Designing a minibinder against an RNase H domain

The target is an RNase H type-1 domain-containing protein from the Microgenomates group, possibly just one domain of it.

Target sequence: MPERGQVTTKPFTFRIHTDGGARGNPGPAAIGVIISGSGSQTNPGLQVRVRHSAFIGETTNNVAEYTAVREALYRFKEILSEKKLDPESVRVVFFLDSTLVVNQLNGTFKVKDPVLRELLFSIRTLEEGVGGISYTYVPRESNREADQLVNLALDKALYT

Starting binder, 76 residues: DEEAEVAQDFFESMEDFVRENGYSENDHGVKDAKHRFELEYQAQAAQLPSAADRERLAERLLAEFQAHLRRHIRPQ

The binder sits on the target through two helices and their connecting loop. In helix 1, A7, Q8, F11 and E12 cover a patch formed by target T99, L100 and F109. Loop residue E25 rests on target N61. In helix 2, K31 forms salt bridges with target D19 and D97, H28 and D32 engage target R140, and H35 and E38 hydrogen-bond to target Y137 and T99, respectively.

All structures and outcomes here are computed, with a prediction model's interface score judging each variant in place of an experiment. Each substitution is made in the incumbent, the best binder so far, and compared with it.

1. Problem: What does H35Q do in helix 2? Solution: Predicted affinity is about the same, so the starting design stays. Glutamine keeps the hydrogen bond and packing with target Y137 and also reaches target P139. Either polar side chain seems able to serve here.

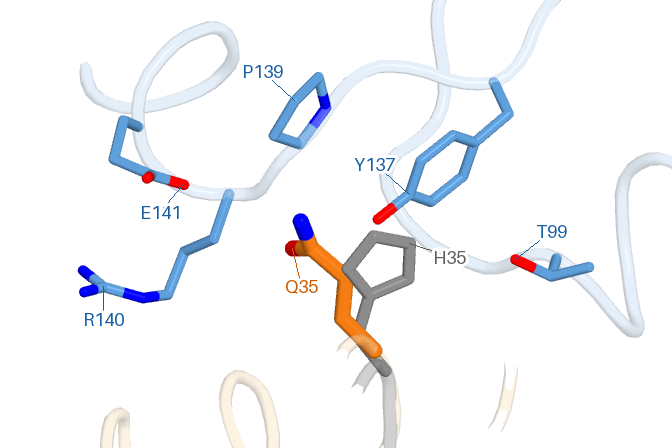
H35Q near target Y137 and P139, with the old side chain gray, the new one orange and target residues blue. In every panel, a dashed line is a polar contact in that particular model; the discussion ignores those that don't recur across predictions.

2. Problem: How does H28P fare, early in helix 2? Solution: It is a predicted gain and becomes the incumbent. Proline gives up histidine's hydrogen bond to target R140 but still packs against it. Binder K31 now also packs on R140, and binder E5 forms a salt bridge with target K110, although binder D32 lies near the like-charged target E141. Proline often suits a helix's first turn and may steady the backbone here.

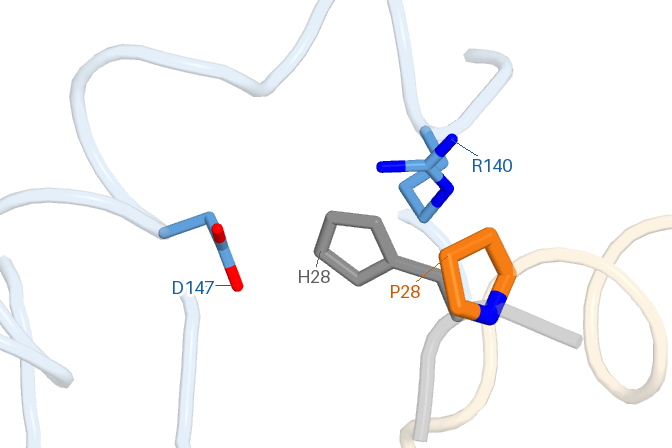
H28P beside target R140 and D147.

3. Problem: What follows from F11L in helix 1? Solution: Predicted affinity is lower, and F11 stays. Leucine keeps the contacts with target T99 and F109 and adds L100, while binder P28 loses its packing on target R140. The broad aromatic ring probably fills this patch better than a branched chain.

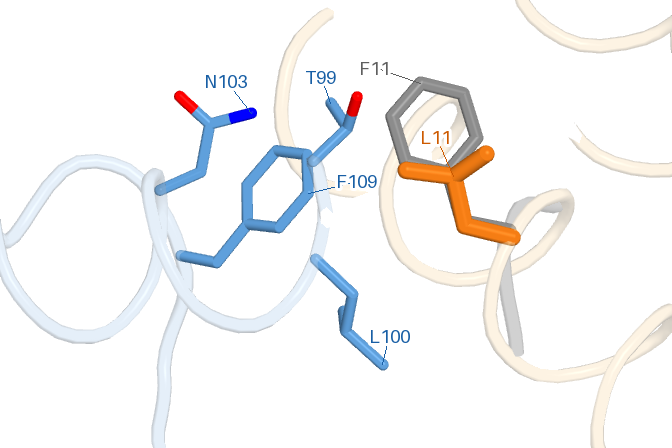
F11L among target T99, L100 and F109.

4. Problem: What is the effect of N26I in the connecting loop? Solution: The variant is superior by the score and takes over as incumbent. Asparagine's hydrogen bond to the backbone of target A22 gives way to isoleucine packing on target G21 and R23. Burying nonpolar surface here appears to be worth more than that bond.

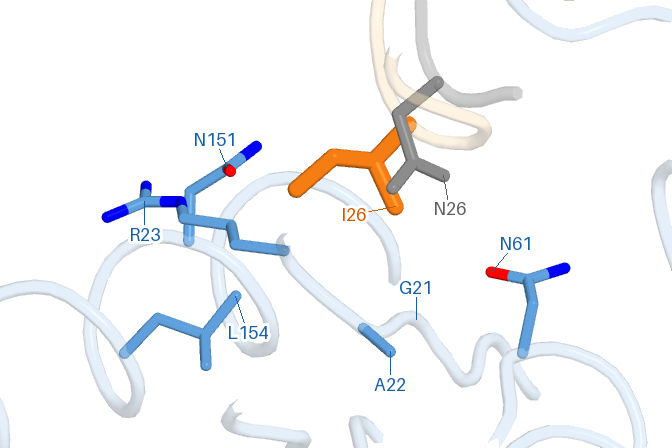
N26I beside target G21, A22 and R23.

5. Problem: Does Q76E, at the binder's C-terminus, matter? Solution: It is predicted to be harmless but no help, and is not kept. Glutamine only grazes target R23 and G24, and glutamate grazes G24 alone. The new charge forms no salt bridge with the nearby arginine.

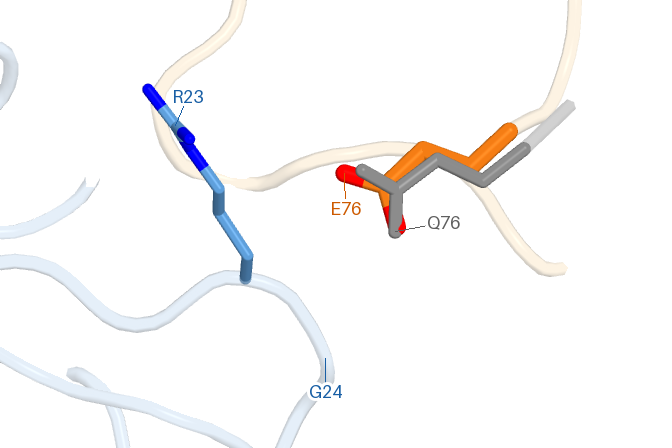
Q76E near target R23 and G24.

6. Problem: How does I26D compare in the connecting loop? Solution: It brings a large predicted loss, so I26 remains. Isoleucine's packing on target G21 and R23 dwindles to faint contact with G21, A22, R23 and N61. A carboxylate is costly to strip of water, and this one gains no salt bridge in return, which supports a nonpolar preference here.

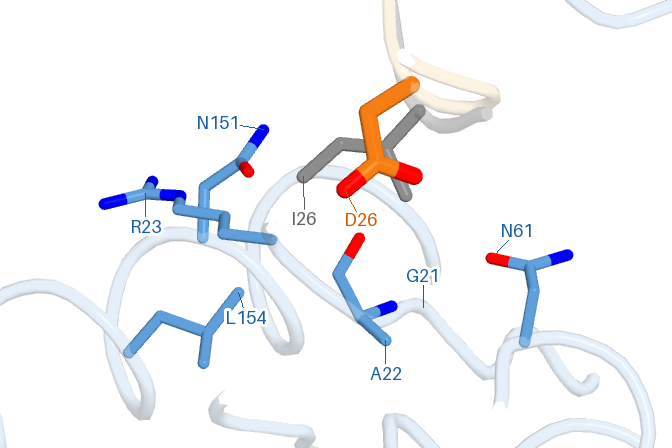
I26D near target G21, A22, R23 and N61.

7. Problem: What does A4I do near the start of helix 1? Solution: The score is essentially level, and A4 stays. Alanine only brushes target T108 and F109, whereas isoleucine packs against both. Added contact at this edge of the interface seems to count for little.

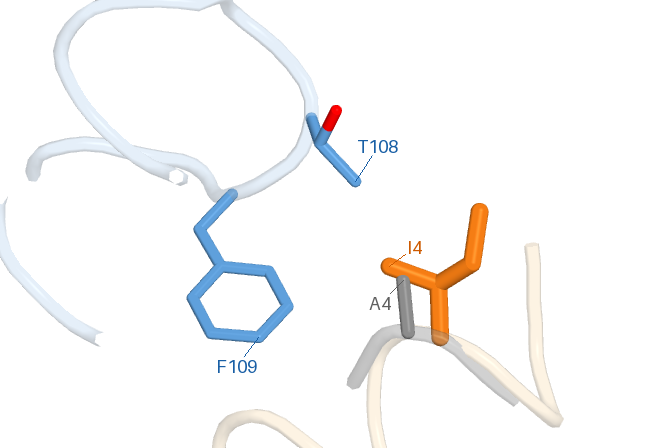
A4I beside target T108 and F109.

8. Problem: What happens with E38D in helix 2? Solution: It is predicted to be harmful and is dropped. Aspartate still packs on target T99, but its hydrogen bond moves from T99 to target N103, and the pose shifts. Binder F11 gains contact with target L100, and binder H35 bonds to T99. However, the binder's E5, A7 and E12 lose their contacts with target K110, F109 and L100, respectively. Glutamate's extra carbon may let it reach T99 without displacing helix 1.

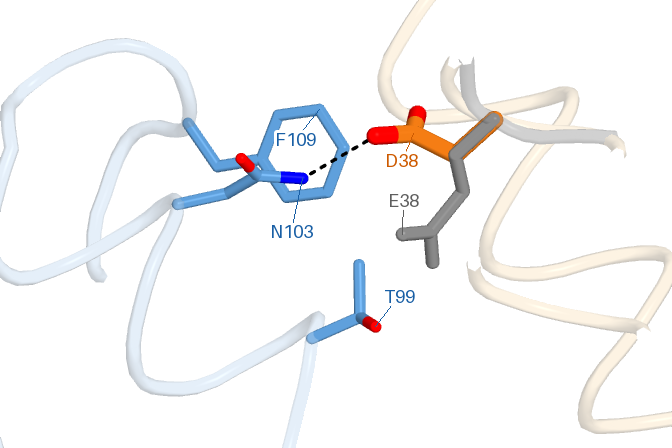
E38D near target T99 and N103, with the old binder laid onto the new pose.

9. Problem: How does A7K fare in helix 1? Solution: Predicted affinity is far lower, and A7 stays. Alanine packs against target F109, but with lysine the model cannot place the binder reliably. With no contacts to inspect, one can only infer that a long, charged chain fits poorly against this ring.

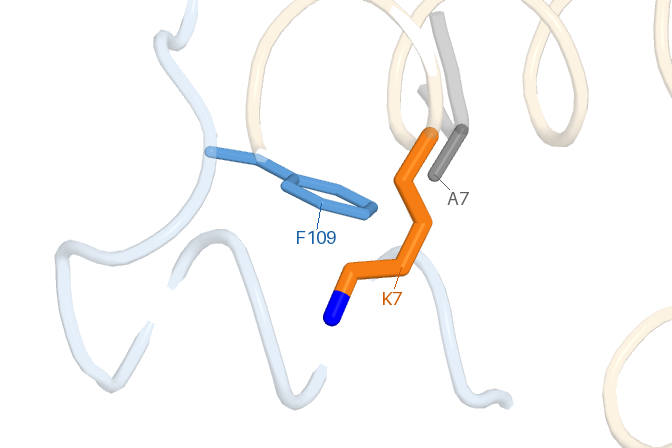
A7K beside target F109.

10. Problem: What about A7S at the same position? Solution: The substitution is neutral by the score and is not carried forward. Serine touches target F109 more lightly than alanine does, and binder K31 adds packing on target D97. Taken with lysine, this suggests that staying small matters more here than staying nonpolar.

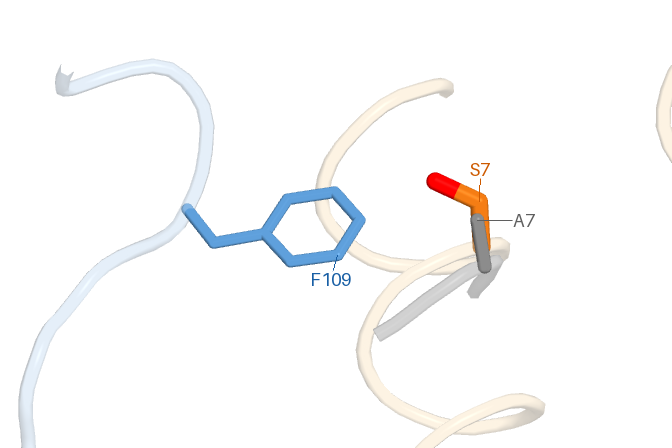
A7S beside target F109.

11. Problem: What does A4T change in helix 1? Solution: There is no clear predicted gain or loss, so the incumbent stands. Threonine turns alanine's glancing contact with target T108 and F109 into packing, while binder A7 loses its packing on F109. Position 4 appears tolerant of both polar and nonpolar branched chains.

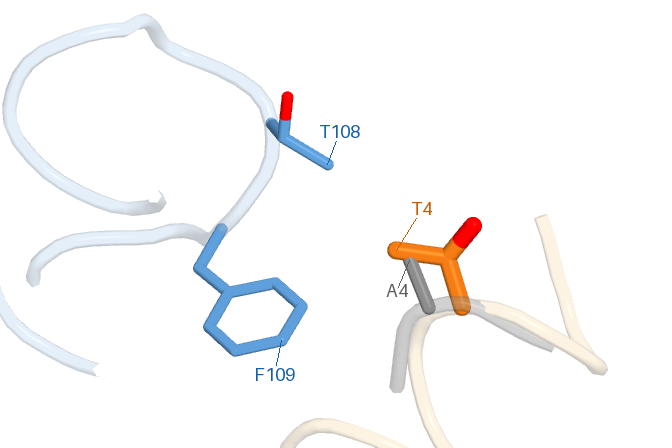
A4T beside target T108 and F109.

12. Problem: How does F11L behave now that the incumbent carries I26? Solution: It is inferior by the score, and F11 is retained. Leucine again contacts target T99, L100 and F109, this time with no contact lost elsewhere. The repeated result points to the fit of the ring itself, since touching more residues need not mean packing better.

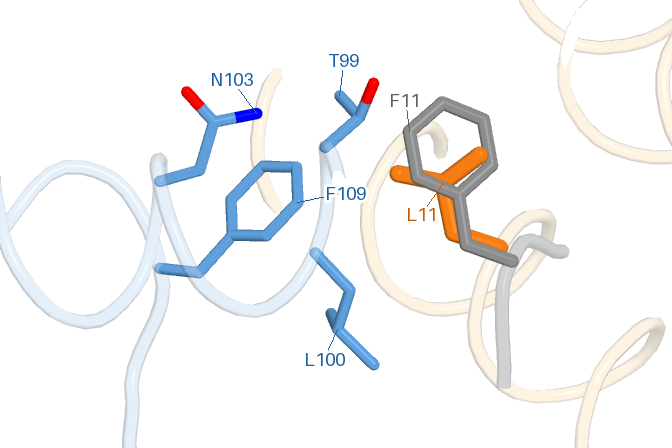
F11L among target T99, L100 and F109.

13. Problem: What follows from E12A in helix 1? Solution: It is predicted to be very harmful and is discarded. Glutamate packs against target L100, whereas the alanine variant has no dependable modelled pose. The substitution removes both length and charge, so it cannot show which matters.

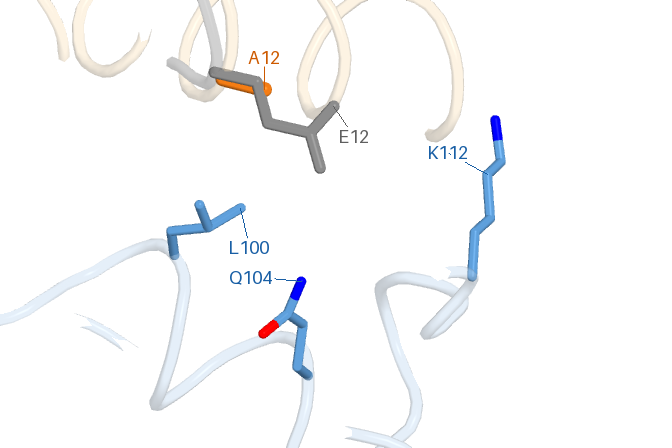
E12A near target L100, Q104 and K112.

14. Problem: And what does E12L do there? Solution: Predicted affinity is roughly unchanged, so E12 stays. Leucine preserves the packing on target L100. Binder Q8 and F11 also gain contact with L100, Q8 hydrogen-bonds to target Q104, and the salt bridge from binder E5 to target K110 disappears. Position 12 therefore seems to need enough side chain to cover L100, with the charge optional.

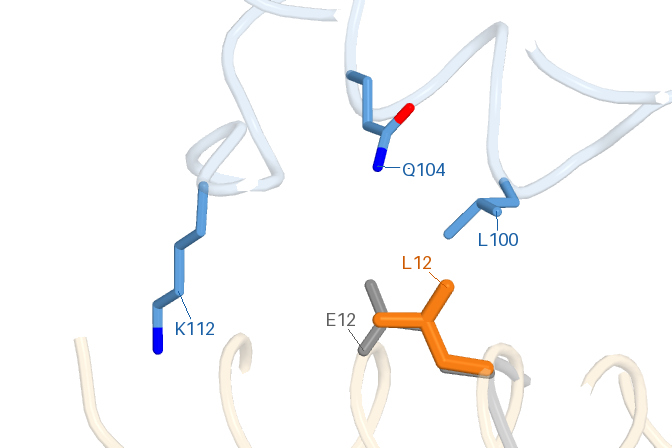
E12L near target L100, Q104 and K112.

15. Problem: What is the effect of S24L in the connecting loop? Solution: It is predicted to be helpful and becomes the incumbent. Serine has no consistent contact with the target, while leucine packs on target R23, and binder K31 adds packing on target D97. Despite its charged tip, arginine has a hydrocarbon stem that can plausibly support a nonpolar neighbor.

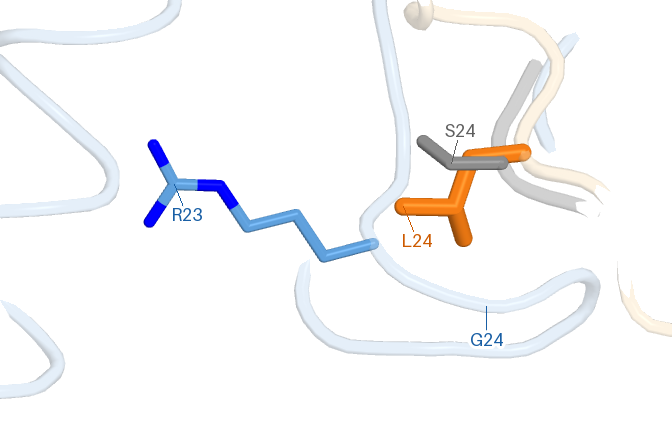
S24L beside target R23 and G24.

16. Problem: How does E25D fare in that loop? Solution: The variant scores about level and is not adopted. Aspartate keeps glutamate's packing on target N61 and adds a hydrogen bond to target N25. The contacts do not explain why the extra bond brings no benefit.

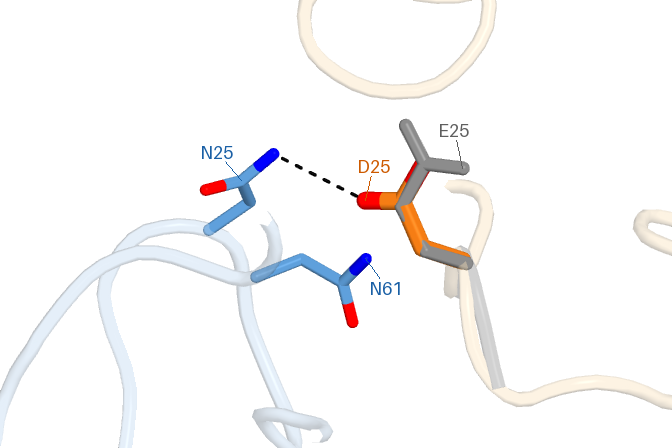
E25D between target N25 and N61.

17. Problem: What does L24T do in the same loop? Solution: The result is a predicted loss, and L24 stays. Leucine's packing on target R23 is replaced by light contact with target A22, R23 and G24. Like serine, threonine is probably too short and polar to cover the arginine.

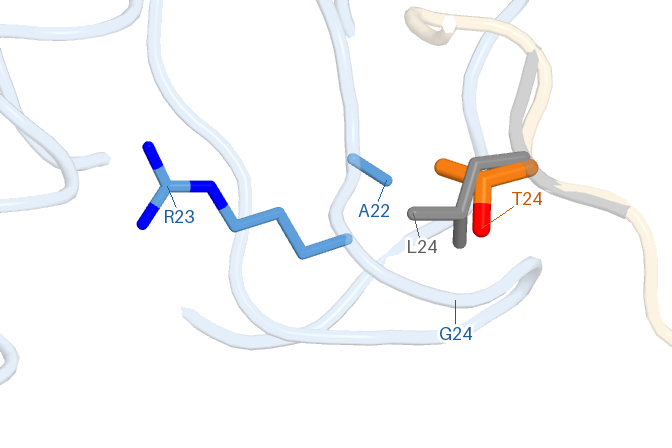
L24T near target A22, R23 and G24.

The best design carries H28P, N26I and S24L. It is far superior to the start by the score, and its interface is predicted with confidence.

Final binder: DEEAEVAQDFFESMEDFVRENGYLEIDPGVKDAKHRFELEYQAQAAQLPSAADRERLAERLLAEFQAHLRRHIRPQ

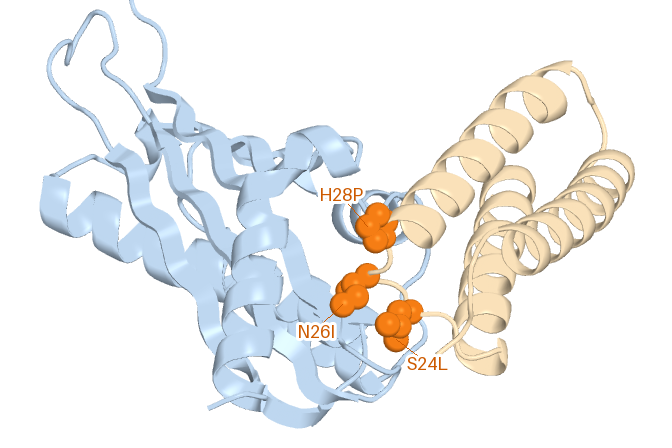
The final complex, with the target pale blue, the binder pale orange and the side chains that differ from the start as orange spheres.

The predictions favor sizeable nonpolar side chains in the binder's loop: leucine at 24 against target R23, and isoleucine at 26 against target G21 and R23. Proline is preferred to histidine at 28, beside target R140. On helix 1, they favor a small residue at 7 and phenylalanine at 11 against target F109, with glutamate or leucine at 12 to cover target L100. On helix 2, glutamate at 38 suits target T99. The salt bridges of binder K31 and D32 persist in the final model, though neither residue is varied.

Binder positions 4, 25, 35 and 76 tolerate the substitutions tried. The predictions weigh most heavily against lysine at 7, alanine at 12 and aspartate at 26, and also against leucine at 11, short polar residues at 24 and aspartate at 38.